# Nanobody recognition of a DUF3509 domain-containing protein

Target, a DUF3509 domain-containing protein: MSIQHRTQDAIRTLTAAFAPFDCLIQATRKGNFSFTIVDQHGVACHSERLYPEQYDDSGKMEEVINRVRKKTLAA

Starting nanobody, numbered sequentially along its chain: EVQLVESGGGLVQPGGSLTLSCAASGFTSNDYVVAWYRQAPGKKRELVALISGMGFTRYMDSVKGRFTISRDNAKNSVYLQMNSLRAEDTAVYYCAALWSSGPSLSWGQGTLVTVSS

Here is the predicted structure of the unmutated complex.
Amino acid sequence: MSIQHRTQDAIRTLTAAFAPFDCLIQATRKGNFSFTIVDQHGVACHSERLYPEQYDDSGKMEEVINRVRKKTLAA
Amino acid sequence: EVQLVESGGGLVQPGGSLTLSCAASGFTSNDYVVAWYRQAPGKKRELVALISGMGFTRYMDSVKGRFTISRDNAKNSVYLQMNSLRAEDTAVYYCAALWSSGPSLSWGQGTLVTVSS
Repeated sequence: MSIQHRTQDAIRTLTAAFAPFDCLIQATRKGNFSFTIVDQHGVACHSERLYPEQYDDSGKMEEVINRVRKKTLAA
Repeated sequence: EVQLVESGGGLVQPGGSLTLSCAASGFTSNDYVVAWYRQAPGKKRELVALISGMGFTRYMDSVKGRFTISRDNAKNSVYLQMNSLRAEDTAVYYCAALWSSGPSLSWGQGTLVTVSS
């Protein structure tokens, strides 16, 4: 599977995991990218850079999503 | 055009099982993420489970070990097997899919699950 497919799959996974909050993607380069979680009021709640070593490993991807959800959905 | 149709909801007793189905049409490849969400009256819609195009699965904590998400690419369908159902699992369940490079979700119409004695 190409890095482009794996990157897009990761982006879609984040988008689904944080809906209805927005997940904005920035600065994609060689499979790594920045994502920003934006609440329903348009306020950026979290920004982070994600790398293939994180989203290609199910355990690491799960840890990222869990950590970010605790931070963004604790409100 | 992409369409999602949920089915399999109904009334079941506590401890019972149901299988929800999400039939997807209009996709040109298997490169899509499908998620099940649920919304109980007076509560926010919450993610229940997801399955990515590459096979990553994620479950909300309260359903881990009881629910299993799976996909059948030959039928363009995603399933949520729900075992050991509890009253708190009562909700309208929605499937949603992401398949484009854009941020938009496509949603189904929802299927009601009622867990009651």

Every structure and binding effect described here was computed, not measured.

## W99G

The first change replaced W99 in the binder's CDR3, whose backbone hydrogen-bonded to target R12. Looking at W99G, the predicted binding verdict was favorable, and this mutant became the working design.

G99 only grazed target R12, but binder D31 gained a salt bridge to that arginine, and binder V33 and L105 settled against target A16. Binder L98 left that alanine, and binder S100 lost its backbone hydrogen bond to the arginine. Glycine's flexibility probably allowed the loop to rearrange.

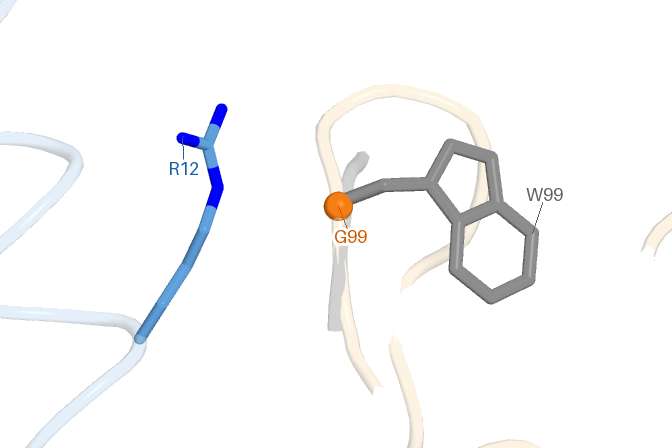
W99G beside target R12, with the old side chain in gray, the new residue in orange and the target in blue. Only one of the repeated predictions is pictured each time, with dashes for its possible hydrogen bonds; some don't hold up in repeat predictions, and the text doesn't count them.

## V33M

V33, in the binder's CDR1, rested against target R12 and A16. With V33M, the binder was predicted to grip the target far worse. No reliable binding pose emerged, suggesting that methionine was too long for the space valine occupied.

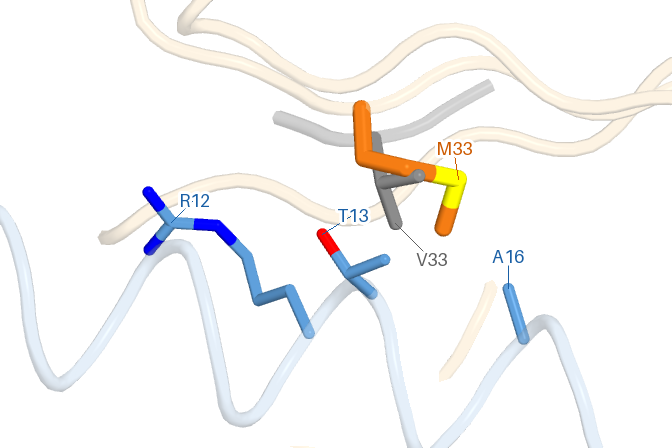
V33M with target R12, T13 and A16.

## L50F

Binder L50, in CDR2, lay against the helical target residues T13, A16 and A17. As far as predicted binding went, L50F was strongly detrimental. The nanobody adopted another pose, with F50 against target L24 and I25. The rigid ring probably did not fit the original site.

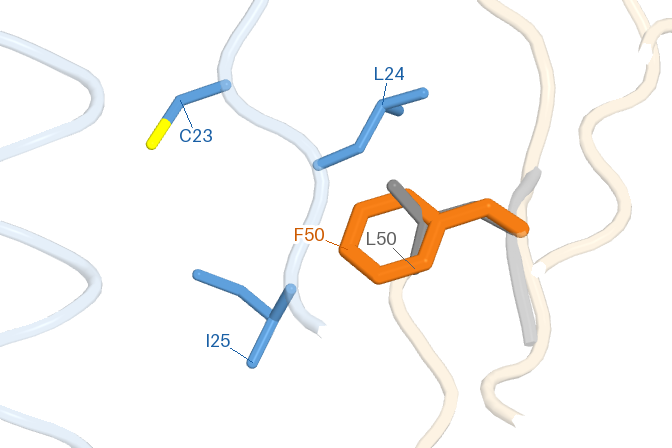
L50F in superimposed binders, with target C23, L24 and I25.

## F56E/L105I

This mutant changed binder F56 in CDR2, which contacted target T13, S58, M61, E62 and I65, and binder L105 in CDR3, which touched target A16. The computed verdict on the pair was very unfavorable.

The binder could not be placed with confidence. Putting a carboxylate on a partly nonpolar patch near target E62 was a plausible cause, although neither change was tested alone.

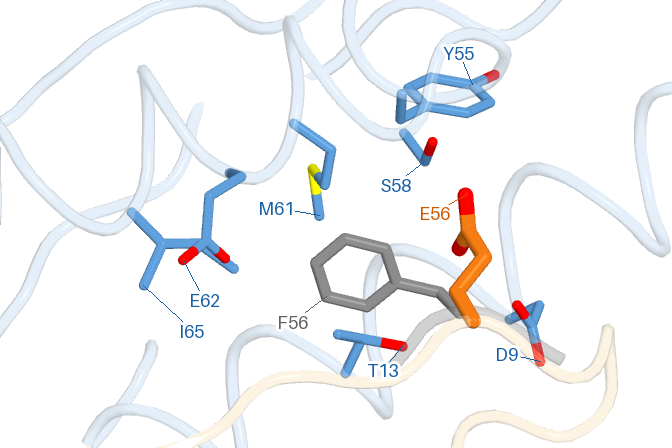
F56E overlaid on the earlier pose, with target residues including T13, M61, E62 and I65.

## G99A

Alanine added a methyl group to binder G99, which made only glancing contact with target R12. With G99A, the modelled grip was much weaker. A99 had no persistent target contact, and binder D31 lost its salt bridge to target R12. Even a small side chain may have restricted the loop's backbone.

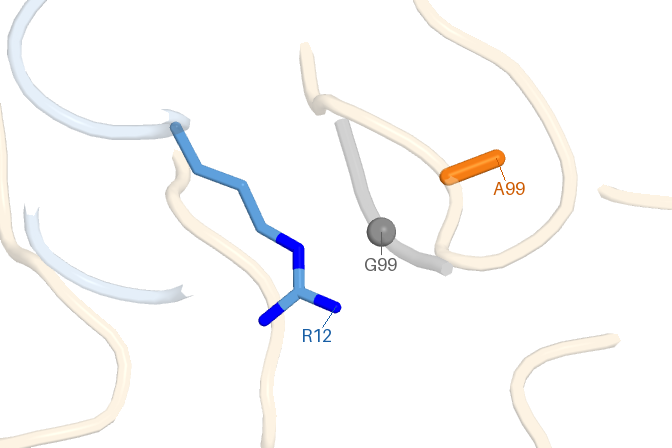
G99A beside target R12.

## G99E

The same binder glycine, at the fringe of target R12, was next changed to glutamate. For predicted binding, G99E was highly detrimental.

Despite its complementary charge, E99 only brushed the arginine. Binder D31 exchanged its salt bridge for a hydrogen bond to target H5. Backbone freedom appeared to matter more here than charge.

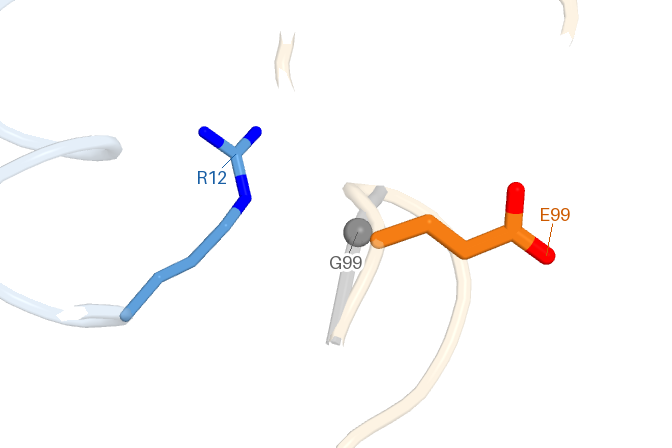
G99E beside target R12.

## S100K/L105F

Two residues of the binder's CDR3 changed together: S100, which skimmed target R12, and L105, which rested on target A16. Looking at S100K/L105F, the predicted verdict was neutral, and neither change was kept.

K100 lightly touched target H5 and R12, while F105 spread across target T15, A16 and A19. Binder D31 lost its salt bridge, and binder V33 left target A16. These gains and losses may have cancelled.

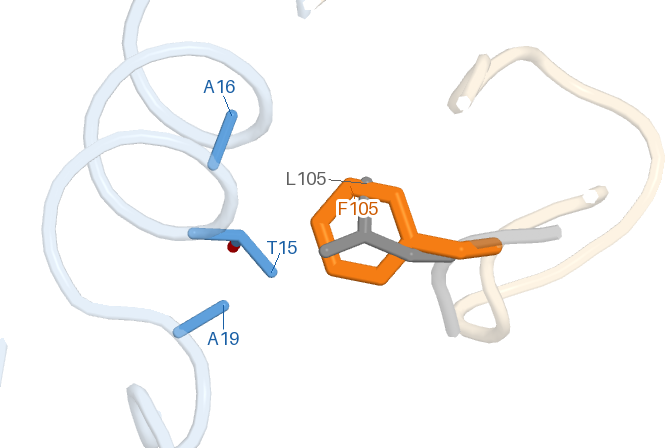
L105F with target T15, A16 and A19.

## L50F/M54S

Binder L50, against target T13, A16 and A17, changed along with binder M54, which contacted target M1, H5, R6 and D9 and made a backbone hydrogen bond to that aspartate. With L50F/M54S, the binder was expected to grip worse.

The pose shifted again, placing F50 on target L24 and I25 and S54 marginally against target T28. Because L50F alone produced the same phenylalanine contacts, it probably drove the move.

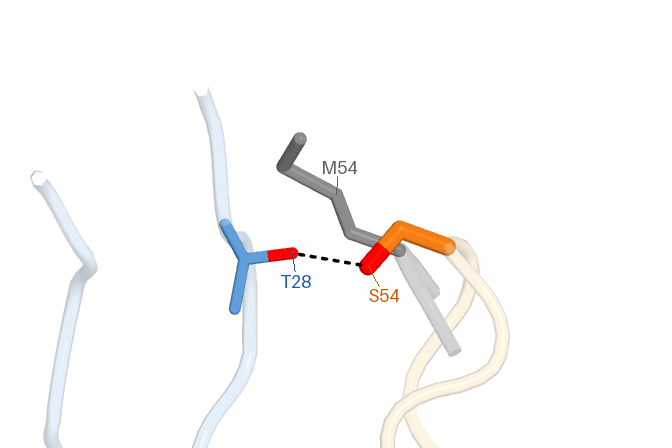
M54S in superimposed binders, with target T28.

## G99R

Arginine replaced binder G99, which scarcely reached target R12. In terms of computed binding, G99R was detrimental.

R99 made a backbone hydrogen bond to target R12, as tryptophan had, but the binder lost the D31 salt bridge and the packing of V33 and L105 on target A16. Arginine cost less than alanine, so bulk alone could not explain the preference for glycine.

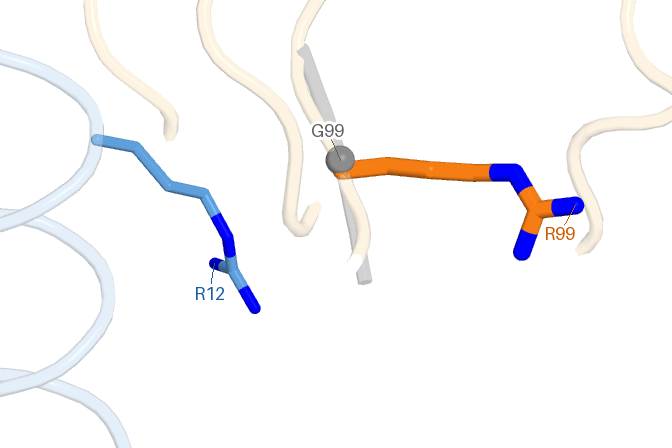
G99R beside target R12.

## V33Y

Tyrosine took the place of binder V33, which sat against target R12 and A16. The predicted verdict on V33Y was strongly unfavorable. As with methionine, no dependable pose was found, consistent with there being little room against this helix.

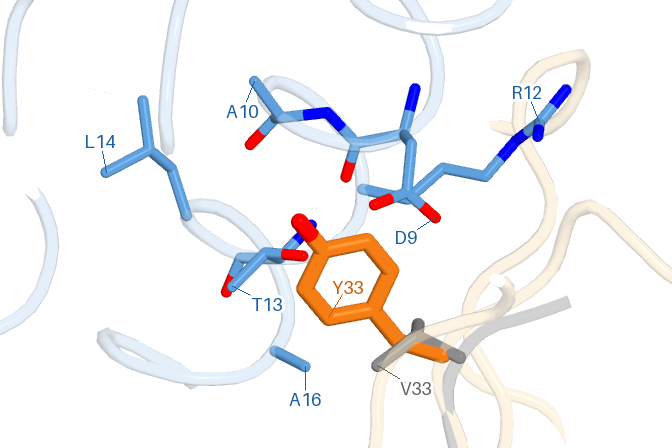
V33Y overlaid on the earlier pose, with target residues including D9, R12, T13 and A16.

## S104R

S104, in the binder's CDR3, had no lasting contact with the target. With S104R, the predicted grip was about the same, and the change was not kept. Arginine found no stable partner either, which probably explained its lack of effect.

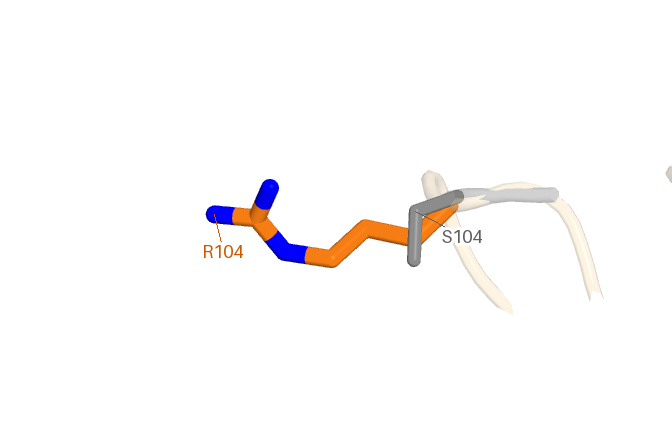
S104R, with no target residue near enough to be drawn.

## S100W

Binder S100, in light contact with target R12, became tryptophan. As far as modelled binding went, S100W was detrimental.

The indole lay against target H5, and binder V33 gained contact with target T13. However, binder V33 and L105 both left target A16, and binder D31 lost its salt bridge. The new packing apparently did not repay those losses.

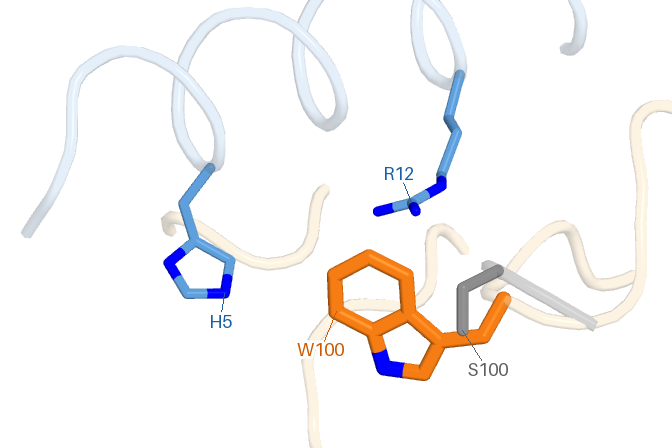
S100W with target H5 and R12.

## F56M

Methionine replaced binder F56, whose ring covered target T13, S58, M61, E62 and I65. Looking at F56M, the computed verdict was favorable, and the change joined W99G in the working design.

M56 lay against target D56, D57 and S58. Binder Y37 gained hydrogen bonds to the backbone of target A17 and A19, and binder D31 packed against target R12. Binder R58 gave up its salt bridge to target E62 and its contacts with target I65 and N66. The flexible methionine may have let the nanobody seat itself better overall.

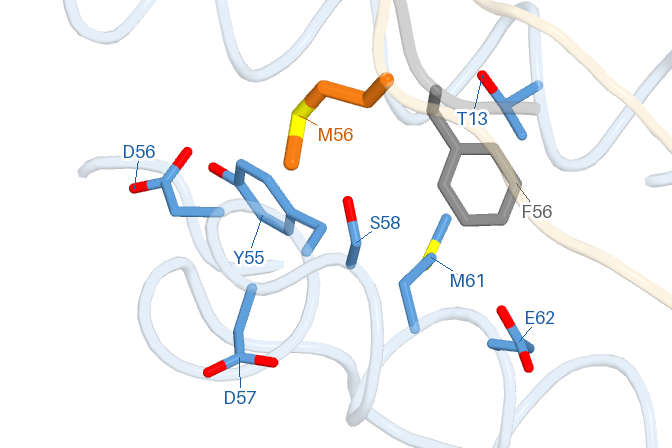
F56M with target residues including T13, D56, D57, S58 and M61.

## S52R

S52, in the binder's CDR2, hydrogen-bonded to target D9. With S52R, the binder was predicted to hold the target far less well. No trustworthy pose remained. Although arginine can pair with aspartate, it probably could not fit where a short serine had reached.

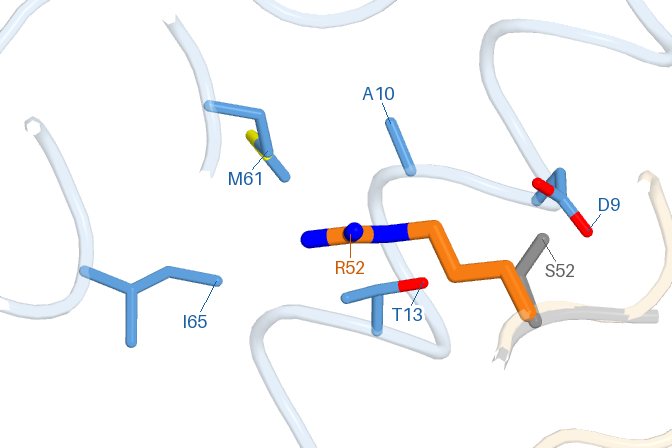
S52R overlaid on the earlier pose, with target D9, A10, T13, M61 and I65.

## M54V

Binder M54, which stretched across target M1, H5, R6 and D9, was shortened to valine. For predicted binding, M54V was detrimental.

V54 kept contact with target M1 and D9, including the backbone hydrogen bond, but missed target H5 and R6. Binder L50 gained target T13, while binder D31 and D61 lost packing against target R12 and N66, respectively. Valine's shorter reach was the likely cause of the decline.

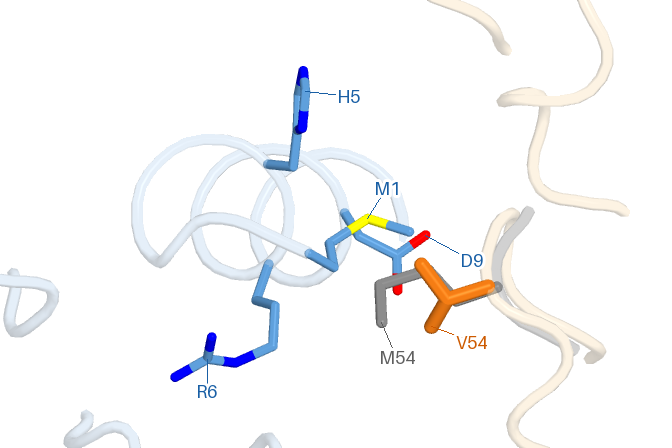
M54V with target M1, H5, R6 and D9.

## S52D/G53E

Binder S52 and G53 both hydrogen-bonded to target D9, the glycine through its backbone. The modelled verdict on making both acidic was very unfavorable. The complex had no well-defined pose. Repulsion from target D9 was a likely reason, though the two changes could not be judged separately.

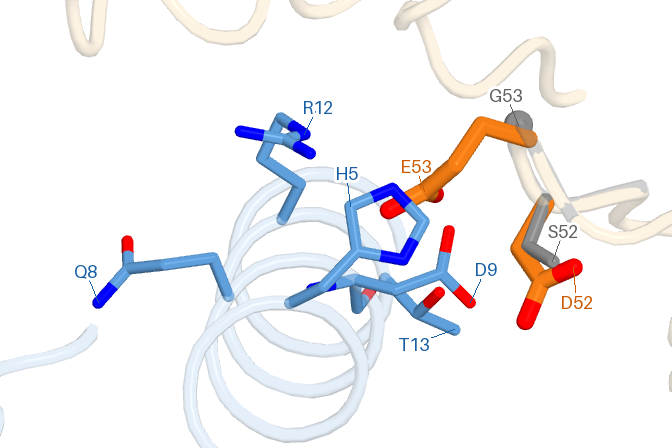
S52D/G53E overlaid on the earlier pose, with target H5, Q8, D9, R12 and T13.

## R58K

In the working design, binder R58 lay along target M61 and E62 and hydrogen-bonded to the backbone of target Y55. With R58K, the expected grip was weaker.

Lysine preserved the charge and packing but not the hydrogen bond, and binder L50 traded target A16 for T13. Positive charge alone was apparently no substitute for the guanidinium group.

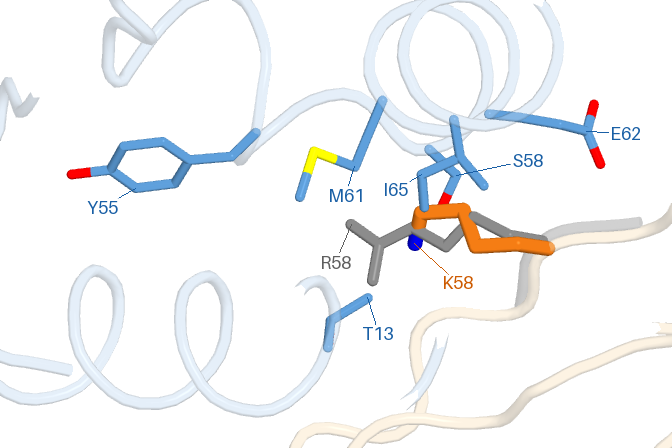
R58K with target residues including Y55, M61 and E62.

## L50I/R58F

This mutant changed binder L50, then against target A16 and A17, and binder R58, with its contacts to target Y55, M61 and E62. As far as predicted binding went, L50I/R58F was beneficial, and both changes were kept.

I50 touched target T13 and A17, while F58 covered target T13, S58, M61, E62 and I65, the patch once occupied by binder F56. Binder Y37 gained packing against target A19, and binder D31 lost its packing against target R12. Returning a ring to that patch plausibly helped, but neither change was isolated.

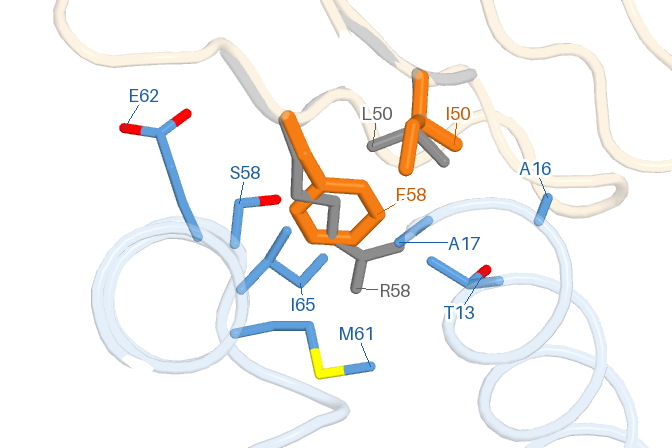
L50I/R58F with target T13, A16, A17, S58, M61, E62 and I65.

## What the predictions favored

The best design carried L50I/F56M/R58F/W99G. It had a confidently modelled interface and was predicted to bind far better than the starting nanobody.

Final sequence: EVQLVESGGGLVQPGGSLTLSCAASGFTSNDYVVAWYRQAPGKKRELVAIISGMGMTFYMDSVKGRFTISRDNAKNSVYLQMNSLRAEDTAVYYCAALGSSGPSLSWGQGTLVTVSS

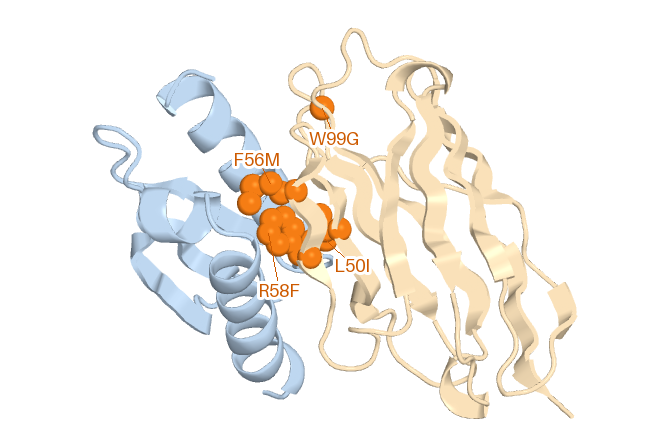
The whole final complex, with the target in pale blue, the binder in pale orange and the side chains changed from the start as orange spheres.

Along the target helix bearing R12, T13, A16 and A17, the predictions favored compact aliphatic side chains at binder positions 33 and 50. Around target D9, they favored the binder's small S52 and G53 for hydrogen bonding, with the long M54 reaching target H5 and R6. The target's M61 and I65 patch took an aromatic ring, best supplied by binder F58 in combination with I50 and a flexible M56.

In CDR3, glycine was preferred at binder position 99, where it accompanied the salt bridge from binder D31 to target R12. The framework also contributed: binder Y37 hydrogen-bonded to the target backbone from A16 to A19, and binder D61 and K64 paired with target K70 and E62, respectively.

The predictions argued against larger residues at binder positions 33 and 52, phenylalanine at 50, a shorter chain at 54, lysine at 58, tryptophan at 100 and every side chain tried at 99. Paired changes that placed acids at binder positions 52 and 53, or at 56, also fared badly. Overall, close steric fit and loop freedom appeared to suit this target better than added charge.